# Designing a nanobody against a bacterial cupin type-2 domain-containing protein

Target sequence: MELEQIKQGLVSNVYHLTADKKGALHKHPDHDEIFYCIKGEGVGVLERGEIELSVGKVFIVPAGVMHTVRSSDEIYVASFLVPVVK

Starting nanobody, numbered sequentially rather than by an antibody scheme: DVQLVESGGGLVQAGGSLRLSCAASGFTFSRQSMYWGRQAPGKGREWVSDITHNGRLTYYASSVKGRFTISRDNAKNTLYLQMNNLKPEDTALYYCVKISFDEREEDPYVWGQGTQVTVSS

Predicted starting complex, target first:
């Protein structure tokens, strides 16, 4: 089945976001993205609205959805790109 | 149709105060972060302040921190900037700004037309 394909497509990162540059929206056409707030605080931003992020909170973005994460101070987020199985 | 209409600018002497307003329409104001930007004559645009959708988190550029206060009234769909102890360096066209969700836009932001603030020495 596709277990090995999913494993090969899984990407993780850590981002440090600060207030000094306003971010651009983006999307991932073939991956869901999961953000986990490690430290700091901010918001997950979607067209329909934004949600607060603080330590331990999760922000999940389906594939193809425009999003960003921002902070008025600083935030550290883990990001997991999860391939969409077709 | 997103509209951002700034008001409250004018001519003021150094040390004076002004309160800017931005009337917002065409989107769900209470669910989005808002920003103030400015552009001084002969210079590029710079960010002044921002505020989260619920008002809990704010940012100020170092040049205005302690003098300017951003706030919002979600019931009136209005963004504010209280500007105290104004300096000649604060002379600029002040813009209300939000994130654009149109992925085809070169600029990821929607800017209002601006309101002029002129601070005389």
């Amino acid at each position: 089945m596709e277990l090995e394909q999913i494993k090969q497509g899984l990407v993780s990162n850590v981002y440090h976001l600060t207030a000094d540059k306003k971010g651009a929206l983006h999307k991932h056409p073939d991956h869901d993205e999961i953000f986990y707030c490690i430290k700091g605080e901010g918001v997950g931003v979607l067209e329909r609205g934004e949600i607060e992020l603080s330590v331990g909170k999760v922000f999940i973005v389906p594939a193809g959805v425009m999003h960003t994460v921002r902070s008025s101070d600083e935030i550290y987020v883990a990001s997991f790109l999860v391939p969409v199985v077709k | 149709d997103v509209q951002l209409v700034e008001s409250g600018g004018g001519l003021v002497q150094a040390g004076g105060s002004l309160r800017l307003s931005c009337a917002a329409s065409g989107f769900t104001f209470s669910r989005q972060s808002m920003y103030w930007g400015r552009q001084a004559p002969g210079k590029g645009r710079e960010w002044v302040s921002d505020i989260t959708h619920n008002g809990r988190l704010t940012y100020y550029a170092s040049s205005v921190k302690g003098r300017f206060t951003i706030s919002r009234d979600n019931a009136k769909n209005t963004l504010y900037l209280q500007m105290n102890n104004l300096k000649p360096e604060d002379t600029a066209l002040y813009y209300c700004v939000k994130i654009s969700f149109d992925e085809r836009e070169e600029d990821p932001y929607v800017w209002g037309q601006g309101t002029q603030v002129t601070v005389s020495s």

All structures and binding outcomes here were computed, not measured.

## Step 1: R31H, S33F, H53Y, L57S

The predicted binding call for R31H, S33F, H53Y and L57S was a large loss. Binder R31, S33 and H53 had all hydrogen-bonded to target E50, while L57 lay against target E41 and G42. The variant could not be placed reliably, leaving the cause open. The starting design remained the parent sequence, the best so far.

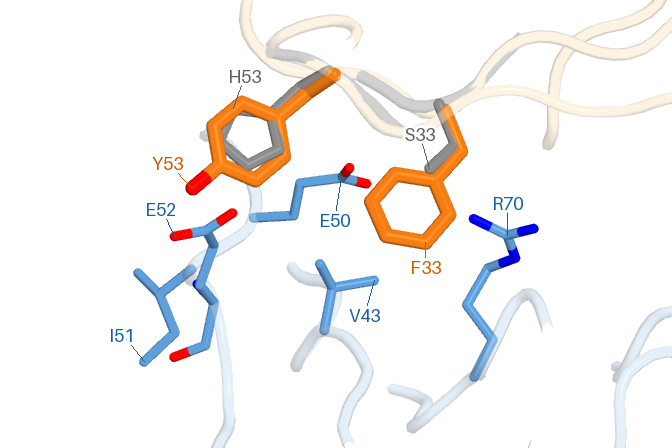
H53Y and S33F overlaid on the parent's pose near target E50 and R70, with old side chains gray, new ones orange and target residues blue. The close-ups each come from a single predicted structure, whose polar contacts are dashed; the text counts only contacts that most of the models share.

## Step 2: Y35K, Y109W

The Y35K, Y109W variant was predicted to associate far less readily than the parent sequence. Both tyrosines had touched target K22, and Y35 had hydrogen-bonded to target R70. Lysine may have been repelled there, but no dependable structure emerged.

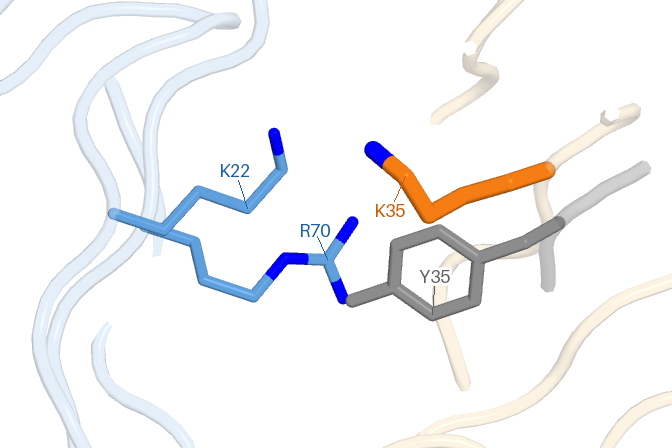
Y35K beside target K22 and R70.

## Step 3: Q32F, H53F, I99L, S100N

Predicted binding improved after Q32F, H53F, I99L and S100N, and all were carried forward. In CDR1, Q32 had only grazed the target, whereas F32 lay against target E47, R48 and G49. In CDR2, F53 traded hydrogen bonds to target E50 for packing across target V43, E50, I51 and E52. In CDR3, L99 kept target L25 and added R70, while N100 stayed peripheral. The rings plausibly helped by burying more surface, although no mutation was tested alone.

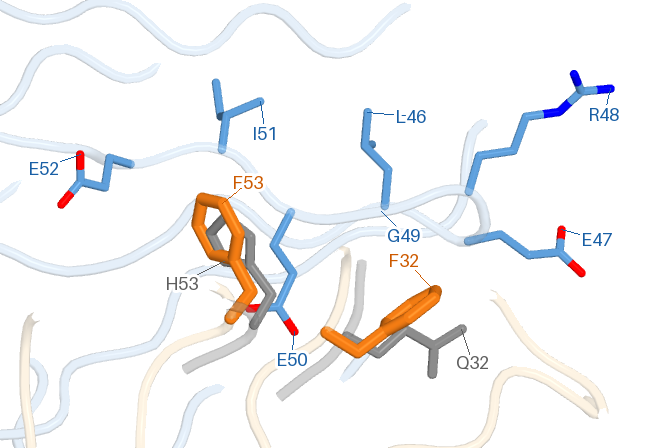
H53F and Q32F along target L46 to E52.

## Step 4: F32H, F53W, E103P, R104S

The computed call for F32H, F53W, E103P and R104S was a heavy loss. They replaced both new phenylalanines and removed E103, the salt-bridge partner of target K27; R104 had made no lasting contact. Without a trustworthy pose, the damage could not be apportioned.

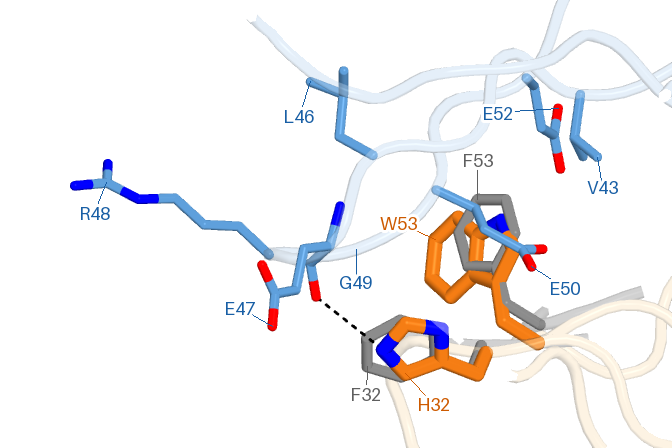
F32H and F53W near target V43, E47 and E50.

## Step 5: S33D, Y35N, L57F, F101Y

With S33D, Y35N, L57F and F101Y, modelled association fell far below the parent's, and the pose was uncertain. Aspartate may have repelled target E50, which S33 had hydrogen-bonded. Tyrosine's hydroxyl may also have suited F101's greasy site, lined by target L25, V45, L46 and M66, poorly.

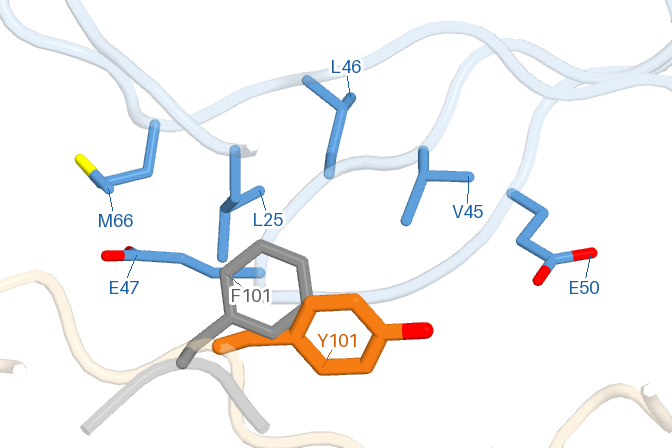
F101Y among target L25, V45, L46 and M66.

## Step 6: F32I, Y35K, R56K, F101M

Predicted binding dropped sharply after F32I, Y35K, R56K and F101M. Aromatic rings that had met target G49, R70 and L25 were removed, along with the arginine paired with target E52. No reliable structure showed what their replacements did.

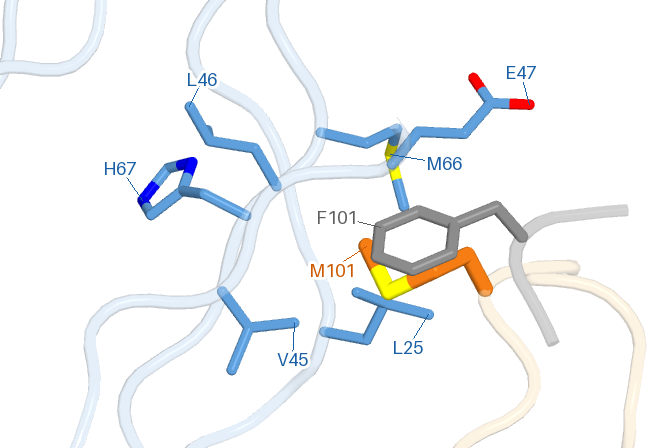
F101M near target L25, V45 and M66.

## Step 7: T52E, T58I

The predicted call for T52E with T58I was a gain, and both joined the parent sequence. Where threonine had hardly reached, binder E52 rested against target G42, V43 and S72 and hydrogen-bonded to the S72 backbone. Binder R56 also gained hydrogen bonds to the backbone of target G42 and L53. I58 remained marginal, so glutamate's longer reach is a plausible explanation, though it was not isolated.

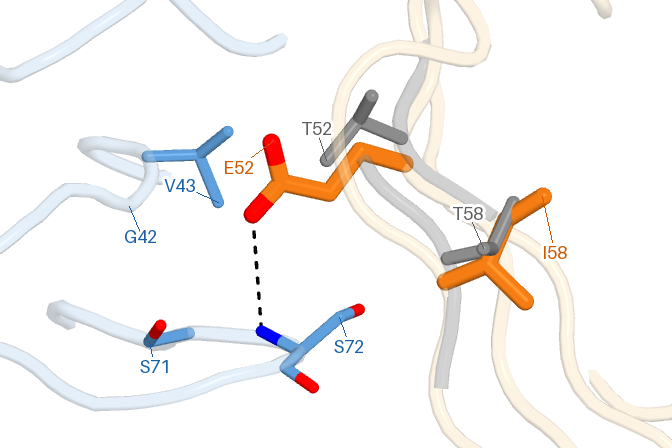
T52E and T58I near target G42, V43 and S72.

## Step 8: F32H, S33A, E52T, R56K

The F32H, S33A, E52T, R56K variant was expected to associate much less readily than its parent. H32 exchanged broad packing for a hydrogen bond to the target E47 backbone, A33 lacked the hydroxyl that had bonded target E50, and T52 again fell short. K56 kept the salt bridge to target E52 but lost target E41 and the backbone bonds, perhaps because lysine cannot span partners as arginine's broad guanidinium does.

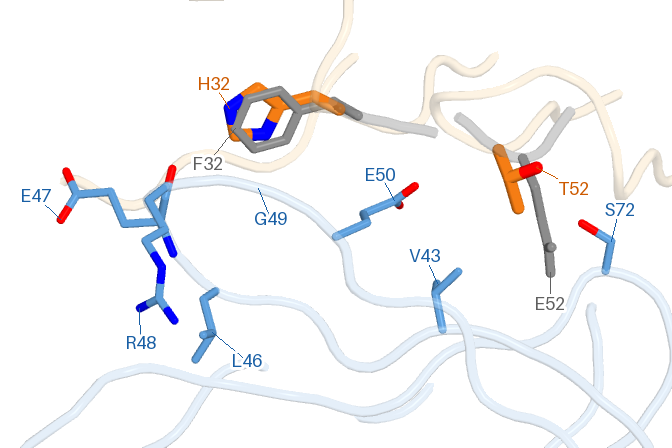
F32H and E52T near target E47, V43 and S72.

## Step 9: E105A

Computed binding improved after E105A, which was kept. Neither residue at this CDR3 position made steady contact with the target. Binder R31 regained a hydrogen bond to the target R48 backbone, but the contacts do not clearly explain the gain.

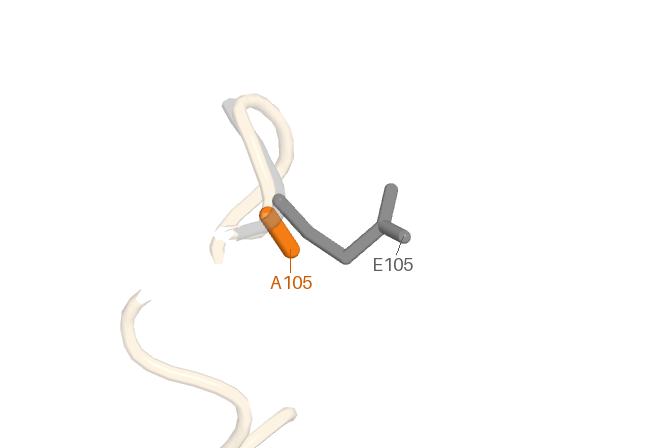
E105A, with no target residue close enough to draw.

## Step 10: E52D, L99I, N100D, E103P

The modelled call for E52D, L99I, N100D and E103P was a large loss. Binder D52 kept its charge but lost the bond to the target S72 backbone, suggesting that length mattered. I99 shifted from target R70 to V45, D100 stayed peripheral, and P103 gave up target K27 and M66.

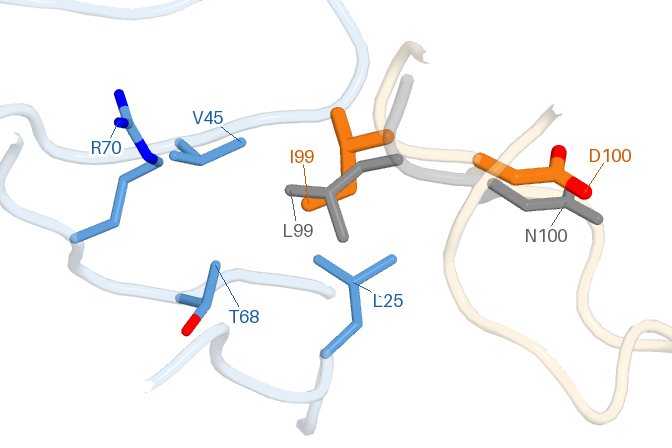
L99I and N100D near target L25, V45 and R70.

## Step 11: S33R

The S33R variant was predicted to associate far less readily than the parent sequence. Arginine reached target R70, S71 and S72 but sacrificed serine's side-chain hydrogen bond to target E50. Binder D50 also lost target K22, and binder E52 its backbone partner at target S72. The bulky side chain probably unsettled its neighbours.

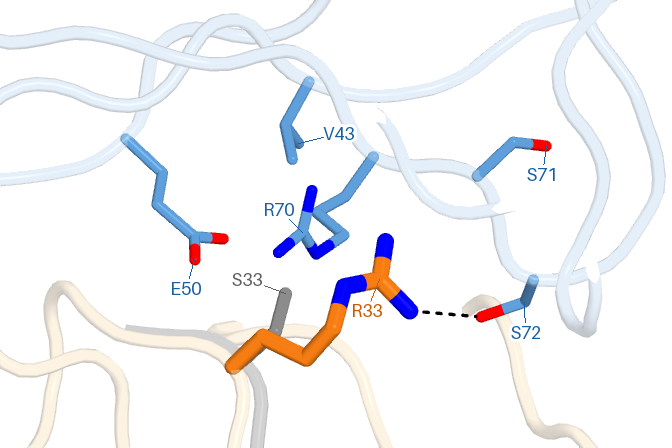
S33R among target E50, R70 and S72.

## Step 12: M34I, E52S, L99I, E103P

Expected binding declined after M34I, E52S, L99I and E103P. Binder S52 only brushed target V43, I99 swapped target R70 for V45, and P103 lost the salt bridge to target K27. Position 34 made no steady contact either way.

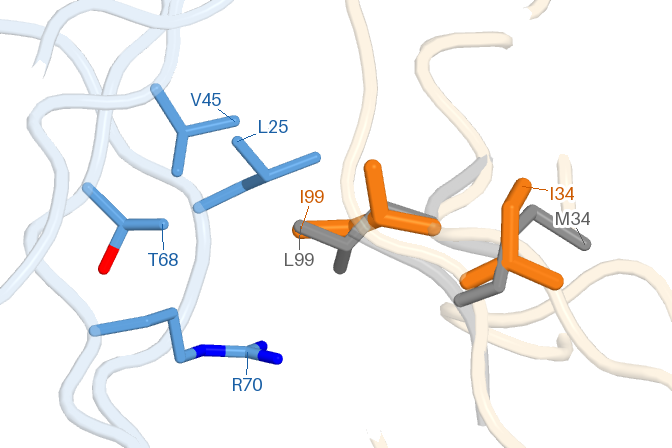
L99I and M34I, with target L25, V45 and R70.

## Step 13: S33R, F53D, N54F, R56Y

The predicted call for S33R, F53D, N54F and R56Y was a severe loss, with no credible pose. S33R had already been costly alone. The others put a negative charge near target E50 and replaced the binder's polar partners for target E52, probably a poor match for this acidic strand.

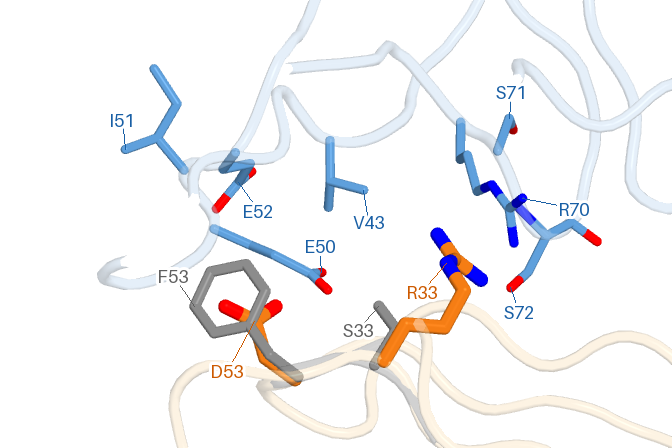
S33R and F53D overlaid on the parent's pose near target E50, E52 and R70.

## Step 14: R31N, D50H

With R31N and D50H, the nanobody was modelled to associate less readily than its parent. N31 preserved arginine's contacts with target R48, G49 and E50. H50 hydrogen-bonded to target S72 but lost the salt bridge to target K22, a likelier source of the decline.

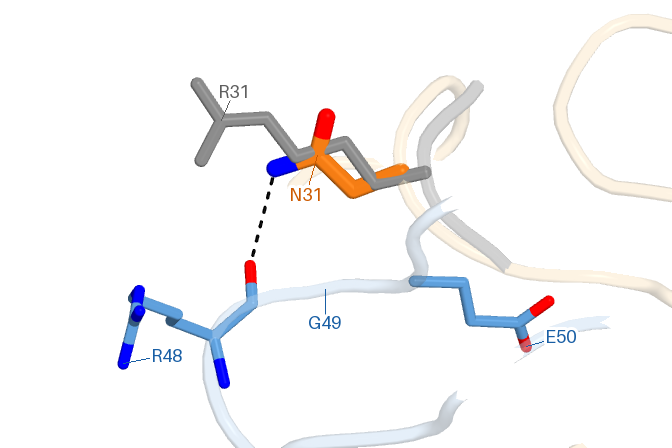
R31N beside target R48, G49 and E50.

## Step 15: I51L, F53V

Predicted binding weakened after I51L and F53V. Binder position 51 lost only a glancing contact with target S72. V53 still touched target E50 but no longer V43 or I51, suggesting that valine was too small to cover this patch.

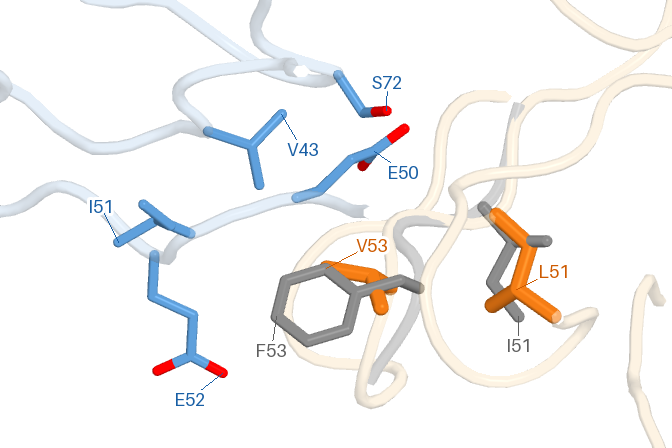
F53V and I51L, with target V43, E50, I51 and S72.

## Step 16: R31N, Y35D

The computed call for R31N with Y35D was a loss. N31 again preserved its contacts, and D35 replaced a hydrogen bond with salt bridges to target K22 and R70. However, binder E52 lost target G42 and the S72 backbone bond. New salt bridges may not repay such shifts, or the cost of stripping water from a charge.

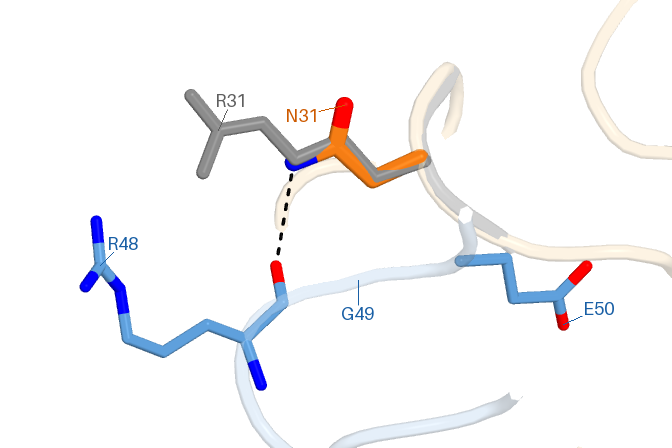
R31N near target R48, G49 and E50.

## Step 17: D50T, I58K

The D50T, I58K variant was predicted to associate much less readily than its parent. T50 contacted target S72 instead of pairing with target K22, while K58 made no lasting contact. As with D50H, a hydrogen bond apparently could not substitute for that salt bridge, although neither mutation was tested alone.

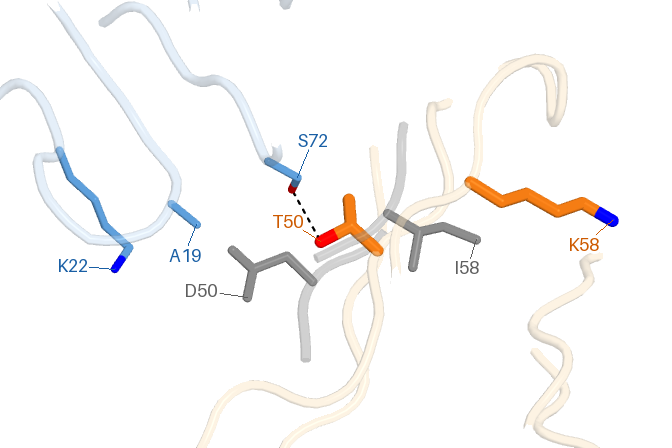
D50T and I58K near target A19, K22 and S72.

## Step 18: S33L

Modelled binding fell steeply after S33L. Leucine's backbone still bonded target E50, but the side-chain bond vanished, as did the salt bridge between binder D50 and target K22. Every replacement of S33, including small alanine, appeared in a much poorer variant, suggesting that the hydroxyl mattered as well as size.

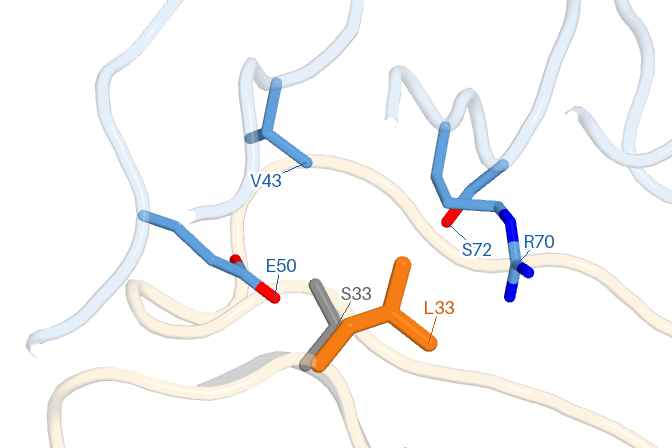
S33L among target V43, E50 and R70.

## The final design and what the target wants

The best design came from step 9 and carried Q32F, T52E, H53F, T58I, I99L, S100N and E105A. It was predicted to bind far better than the start, with a confidently modelled interface.

Final sequence: DVQLVESGGGLVQAGGSLRLSCAASGFTFSRFSMYWGRQAPGKGREWVSDIEFNGRLIYYASSVKGRFTISRDNAKNTLYLQMNNLKPEDTALYYCVKLNFDERAEDPYVWGQGTQVTVSS

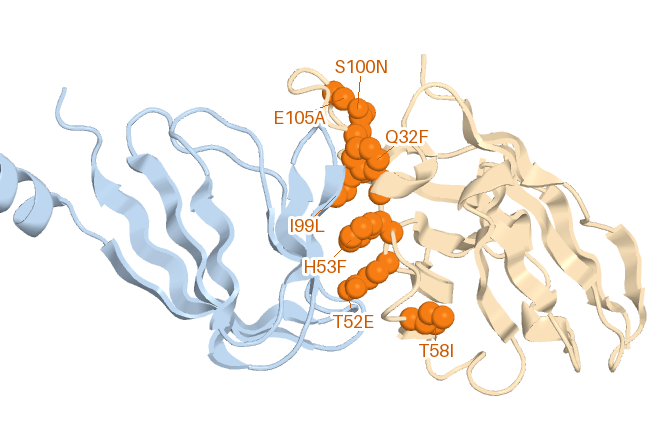
The final complex, with the target pale blue, the binder pale orange and mutated side chains as orange spheres.

The predictions favored phenylalanine at binder positions 32 and 53, covering target V43 and the stretch from E47 to I51. Binder F101 and L99 supplied hydrophobic packing around target L25.

Around this packing, they favored polar side chains of suitable reach: a small hydroxyl at binder 33 for target E50, glutamate at 52 for the target S72 backbone, and arginine at 56 for target E41 and E52. Acidic binder D50 and E103 paired with target K22 and K27, and binder Y35 hydrogen-bonded to target R70.

The clearest thing to avoid was bulk at binder 33. Combined mutations also argued against shortening binder 52 or 53, neutralizing 50, charging 35, or placing proline at 103. In these predictions, new contacts seldom compensated for disturbing that polar network.